# Editing a minibinder against a putative restriction endonuclease

The target was a putative restriction endonuclease from Streptomycetaceae.

Target sequence: MAALSATDTEDPVTGLRKVPDLMVVPESEVDAVGARVSSRVVLLAVEVVSPGNPRNDLEVKARDYPAMGVPRYLVVDPRKGAGTVYSDPSQGPDGMRYRKAVPFAFGDRISVGPWSVDTSGLRTYED

Starting binder: MKSRAERLEKLAKLIRSILEDPNEEKIKKMLRFAEENEGSQQDPWIAYQLKKYGFTEKQKERLREDLEEYLEIIEMEIEELEQ

Every structure here was predicted, and every statement about binding was inferred from those predictions rather than measured.

## The charged side chains

The first design changed the binder's Arg7 to Tyr and Glu80 to Asp, and predicted affinity fell sharply from the start. Arg7 had formed a salt bridge with target Asp94, while Glu80 had paired with target Arg55 and Arg63. The edited binder could not be placed reliably, perhaps because tyrosine lacks the charge and aspartate has less reach.

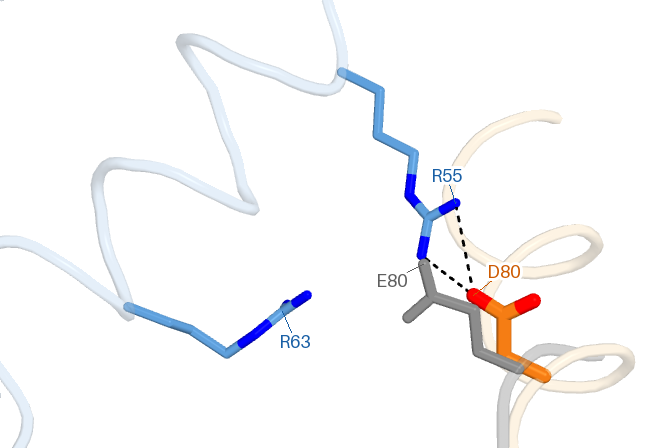
Glu80 to Asp near target Arg55 and Arg63, with the old side chain in gray, the new one in orange and target residues in blue. Only one of the repeated predictions is pictured each time, with dashes for its possible hydrogen bonds; the text counts only contacts that most of the models share.

Changing Glu38 to Arg and Ser40 to Lys made the binder far less likely to bind, by the model. Glu38, in a loop, had rested against target Pro93 and paired with target Arg99, while Ser40 had no lasting partner. No dependable complex emerged, and added positive charge near the target's arginines may have been the cause.

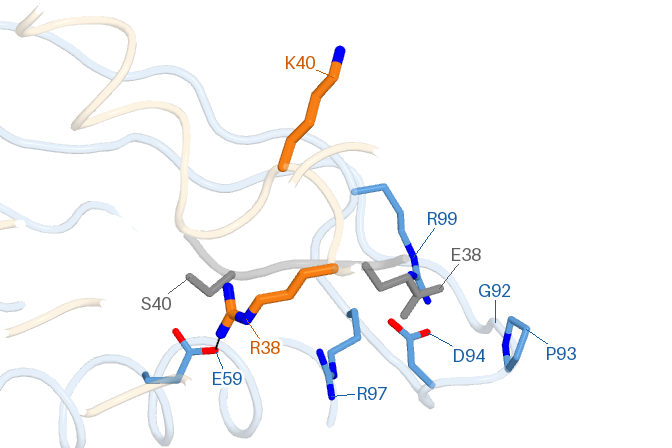
Glu38 to Arg and Ser40 to Lys, with target Pro93, Asp94, Arg97 and Arg99.

The design with Lys52 to Asn and Arg62 to Trp was far inferior by the score, so the starting sequence remained the current lead. Asparagine could not replace the salt bridge from Lys52, on helix 3, to target Asp108, and tryptophan added bulk where helix 4 had made no regular contact. With the binding mode uncertain, either edit could have been responsible.

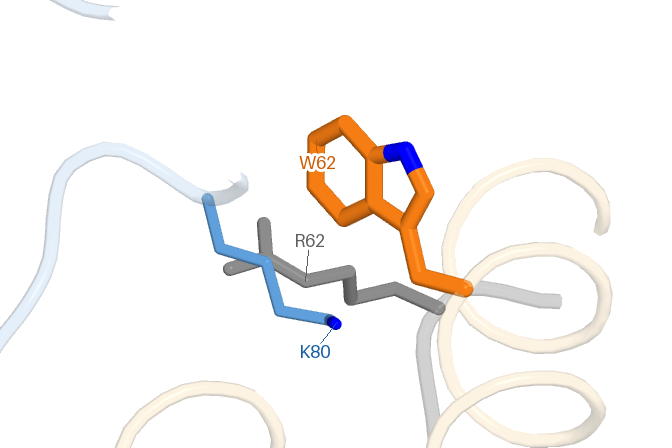
Arg62 to Trp beside target Lys80.

## Helices 3 and 4 against the target

With Gln59 to Val and Ile73 to Phe, both on helix 4, predicted affinity rose, and this design became the current lead. Ile73 had lain against target Arg55, Leu58 and Glu59. Phenylalanine kept those neighbors and also reached target Pro54, so its ring plausibly covered this target helix more fully. Binder position 59 had no consistent contact in either form, though an indirect contribution could not be excluded.

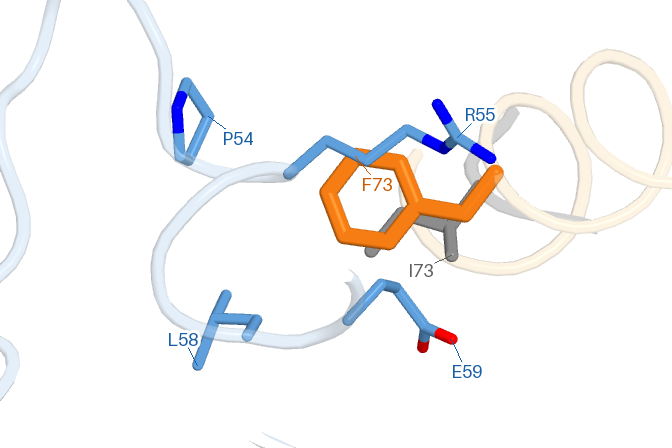
Ile73 to Phe against target Pro54, Arg55, Leu58 and Glu59.

Adding Arg32 to Glu and Gln41 to Asn increased predicted affinity, and both edits were carried forward. On helix 3, Gln41 had touched target Tyr86 and made a backbone hydrogen bond to it. The shorter asparagine retained these, hydrogen-bonded to target Glu59 and met target Ala62, suggesting a snugger polar fit. Position 32, on helix 2, stayed out of regular contact, but its effect was not tested separately.

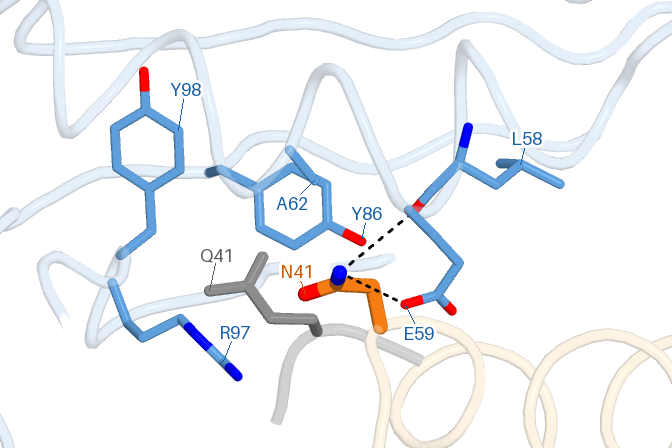
Gln41 to Asn among target Glu59, Ala62 and Tyr86.

Next came Arg4 to Lys and Pro44 to Phe, and predicted affinity decreased. Phenylalanine sat on target Ala101 and Pro103, as proline had. Lys4 gave up arginine's salt bridge to target Asp94 and lay near the similarly charged target Arg63. Binder Arg7 and Glu38 also lost salt bridges, which may have outweighed new contacts made by binder Asn41.

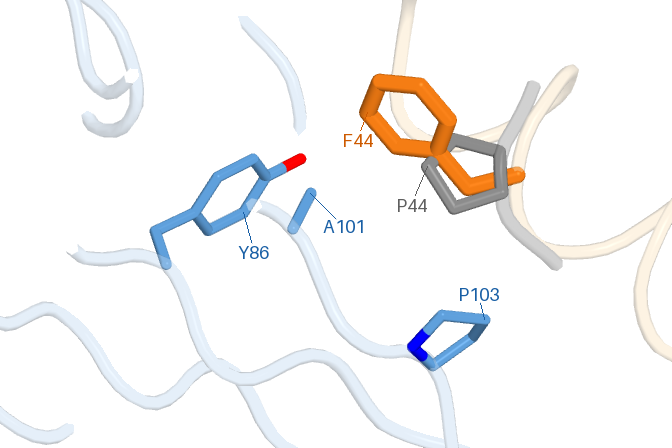
Pro44 to Phe with target Tyr86, Ala101 and Pro103.

## The target's basic loop

Arg62 to Tyr with Glu69 to Asp gave a design much less likely to bind, by the model. Binder Glu69 had bridged Arg79 and Lys80 in a target loop, and Arg62 in the current lead had hydrogen-bonded to that lysine's backbone. The new arrangement was too uncertain to read, but the shorter acid may have struggled to reach the loop.

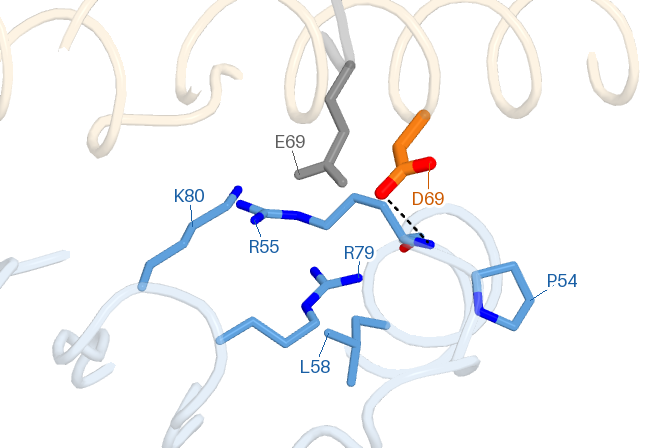
Glu69 to Asp near target Arg79 and Lys80.

Predicted affinity also fell steeply with Arg7 to His and Glu69 to Gln. These largely neutral replacements removed the charges that had paired with target Asp94, Arg79 and Lys80, and no trustworthy placement was found. Glutamine is about as long as glutamate, which hinted that charge mattered at position 69, although the histidine may have shared the blame.

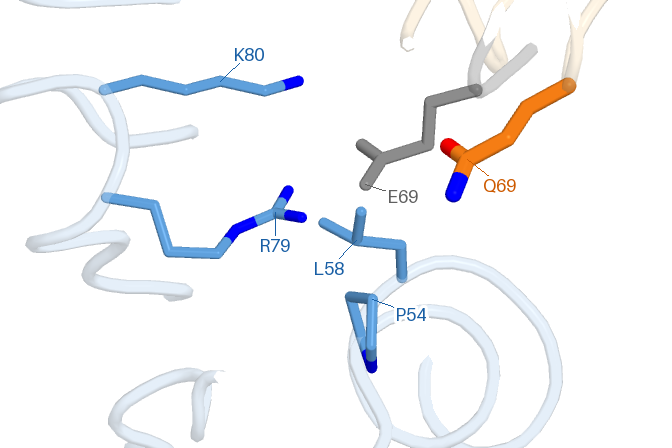
Glu69 to Gln with target Pro54, Leu58, Arg79 and Lys80.

## Helix 3 and the surrounding contacts

After Asn41 to Pro and Trp45 to Tyr, predicted affinity was about level, and the current lead stayed. Proline lost the hydrogen bonds to target Glu59 but nestled against it and target Ala62, Arg63 and Tyr86. Tyrosine kept tryptophan's contact with target Ala82 and traded target Ala105 for Lys80. Elsewhere, binder Glu38 gained a salt bridge and binder Tyr48 lost its hydrogen bond to target Asp108, so gains and losses may have canceled.

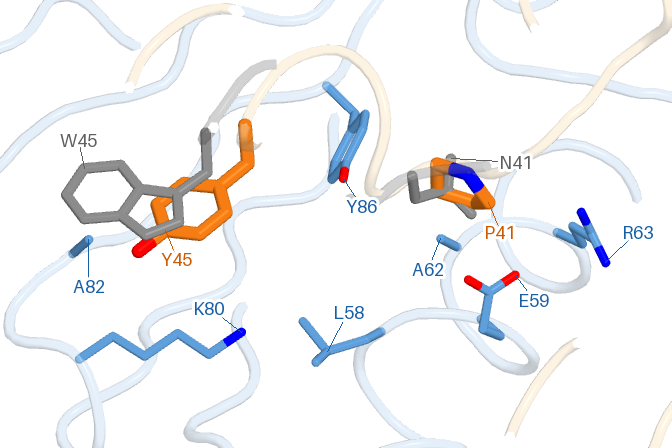
Asn41 to Pro and Trp45 to Tyr, with target Glu59, Ala62, Lys80, Ala82 and Tyr86.

The design carrying Glu38 to Pro and Asp66 to Ser was inferior by the score. The binder's acids had formed salt bridges with target Arg99 and Lys80, respectively, whereas their neutral replacements only grazed those partners. Binder Arg62 also let go of the target Lys80 backbone. Weaker polar attachment was a likely explanation.

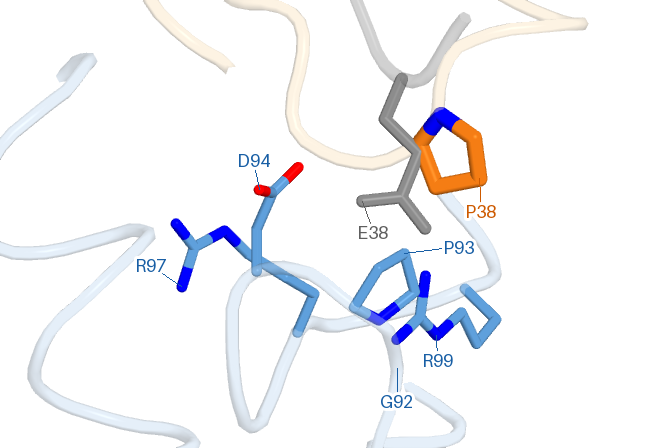
Glu38 to Pro beside target Pro93, Asp94 and Arg99.

Arg4 to His and Phe73 to Trp brought a large decrease in predicted affinity. Tryptophan covered the same target residues as phenylalanine, gaining no partner for its extra bulk. His4 lost arginine's hold on target Asp94, and salt bridges from binder Arg7 and Glu38 disappeared too. Those losses, an oversized ring, or both could have accounted for the drop.

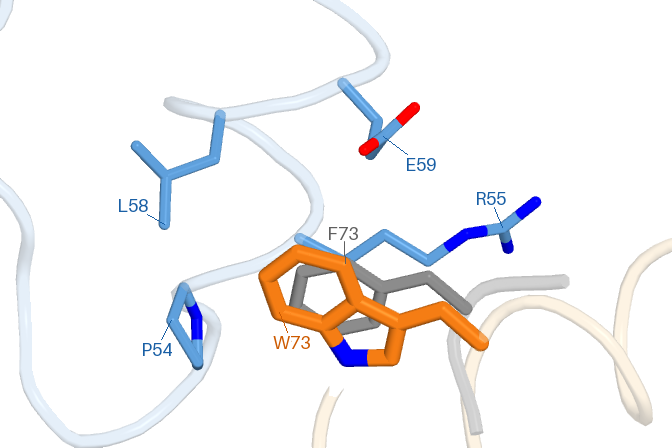
Phe73 to Trp against target Pro54, Arg55, Leu58 and Glu59.

Changing Asp43 to Ser and Pro44 to Val made the binder more likely to bind, by the model, and produced the new current lead. Valine lay on the same target strand residues as proline, Ala101 and Pro103, while position 43 had no persistent partner before or after. Binder Asn41 gained contact with target Leu58 and a hydrogen bond to target Thr84, possibly because helix 3 settled differently. The improvement came even though binder Arg4 lost its salt bridge to target Asp94.

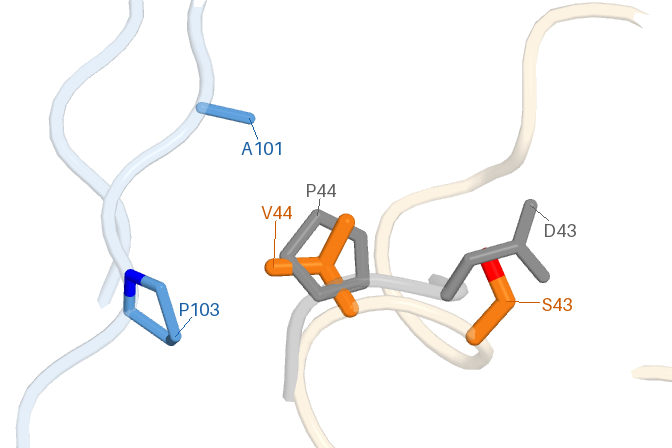
Pro44 to Val and Asp43 to Ser, with target Ala101 and Pro103.

## Around target Leu58

With Asn41 to Trp and Glu69 to Asp, predicted affinity fell a long way. Asn41 had touched target Leu58 and hydrogen-bonded to target Thr84 and Tyr86, a site where tryptophan may have been too large. The resulting complex was too doubtful to inspect, however, and shortening the acid that faced target Arg79 and Lys80 had accompanied a similar drop before.

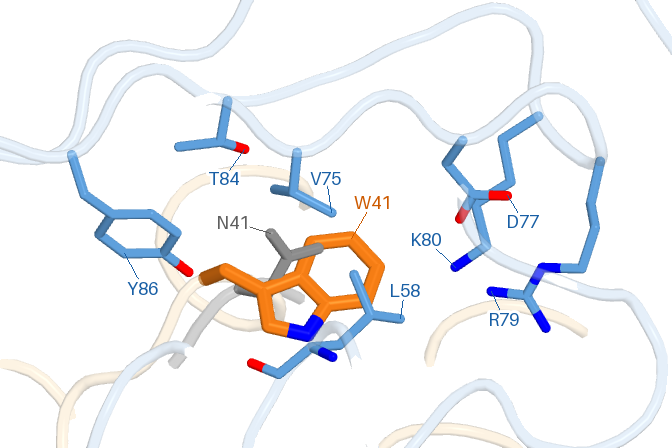
Asn41 to Trp among target Leu58, Val75, Thr84 and Tyr86.

Val44 to Tyr together with Phe73 to Glu was markedly inferior by the score. Tyrosine preserved valine's contacts and added target Tyr86. Glutamate lost the ring's contacts with target Pro54 and Leu58 and put a negative charge beside target Glu59. That mix of lost hydrophobic cover and repulsion made position 73 the likelier cause.

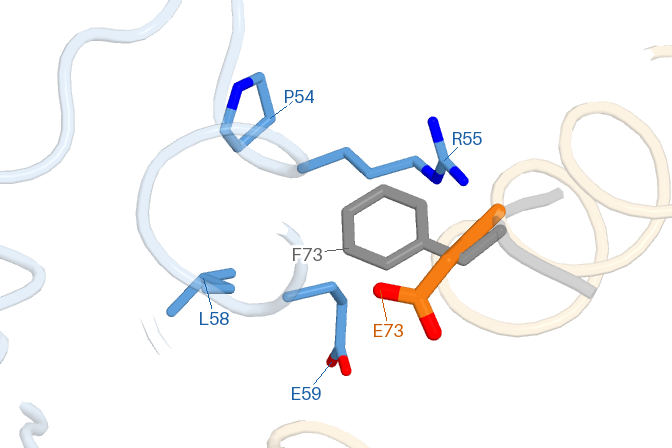
Phe73 to Glu with target Pro54, Arg55, Leu58 and Glu59.

Asn41 to His and Phe73 to Ile left the binder about as likely to bind, by the model, and neither edit was kept. Histidine reached target Val75, Ala82 and Gly83 and hydrogen-bonded to target Asp77 and Thr84, with a backbone hydrogen bond to target Tyr86. Isoleucine gave up target Pro54. The broader fit at position 41, or the restored pairing of binder Arg4 with target Asp94, may have offset that loss.

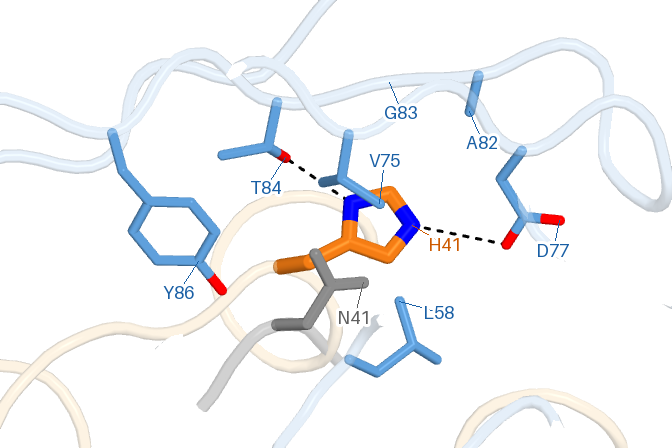
Asn41 to His among target Val75, Asp77, Ala82, Thr84 and Tyr86.

Predicted affinity decreased greatly with Gln42 to Arg and Glu80 to Asp. Gln42 had only brushed target Leu58 and Lys80, and arginine placed a positive charge close to that lysine. Binder Asp80 still paired with target Arg55, but binder Asn41 lost its contacts with target Leu58 and Thr84. Repulsion may have disturbed helix 3, though the shorter acid could not be cleared.

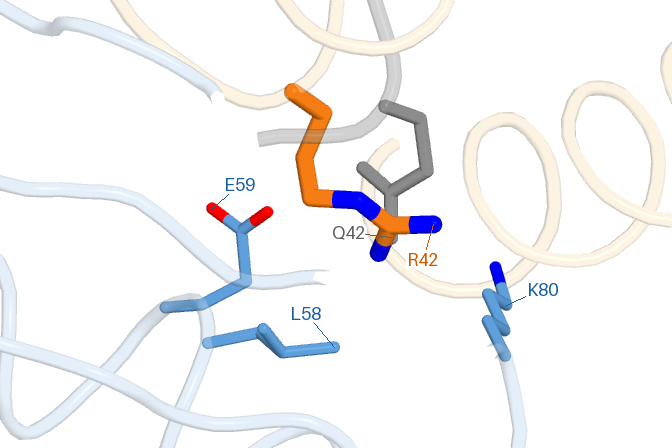
Gln42 to Arg near target Leu58, Glu59 and Lys80.

## The interface as a whole

The best design was the one that introduced Asp43 to Ser and Pro44 to Val, on top of Gln59 to Val, Ile73 to Phe, Arg32 to Glu and Gln41 to Asn. It was far superior to the start by the score, and its interface was predicted with confidence.

Final binder: MKSRAERLEKLAKLIRSILEDPNEEKIKKMLEFAEENEGSNQSVWIAYQLKKYGFTEKVKERLREDLEEYLEFIEMEIEELEQ

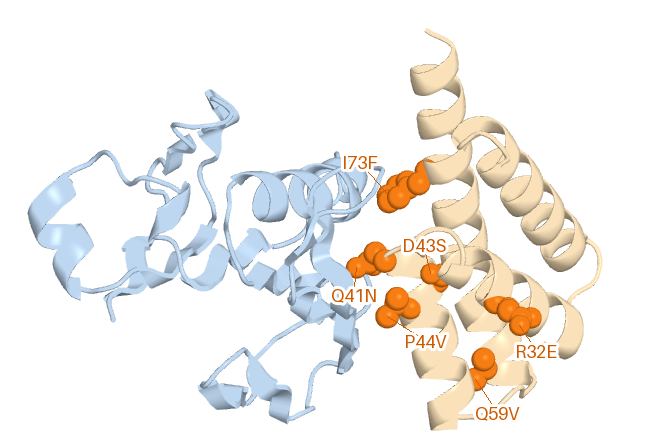
The final complex, with the target in pale blue, the binder in pale orange and side chains that differ from the start as orange spheres.

Because edits came in pairs, preferences at single positions remained inferences. On binder helix 3, the predictions favored a modestly sized residue at 41: asparagine bonded to target Thr84 and Tyr86, while designs with histidine or proline held level. Valine at 44 and the original Trp45 and Tyr48 supplied hydrophobic cover for the target's strands. On helix 4, the predictions favored a hydrophobic residue at 73, such as phenylalanine, over target Pro54 and Leu58.

Around that core, they favored complementary charges: Glu69 above all, facing target Arg79 and Lys80, along with acids at binder positions 38, 66 and 80, and Lys52 opposite target Asp108. They disfavored designs that shortened or neutralized binder Glu69, shortened binder Glu80, placed arginine at 38 or 42, put an acid at 73, or carried tryptophan at 41 or 73 or a large ring at 44.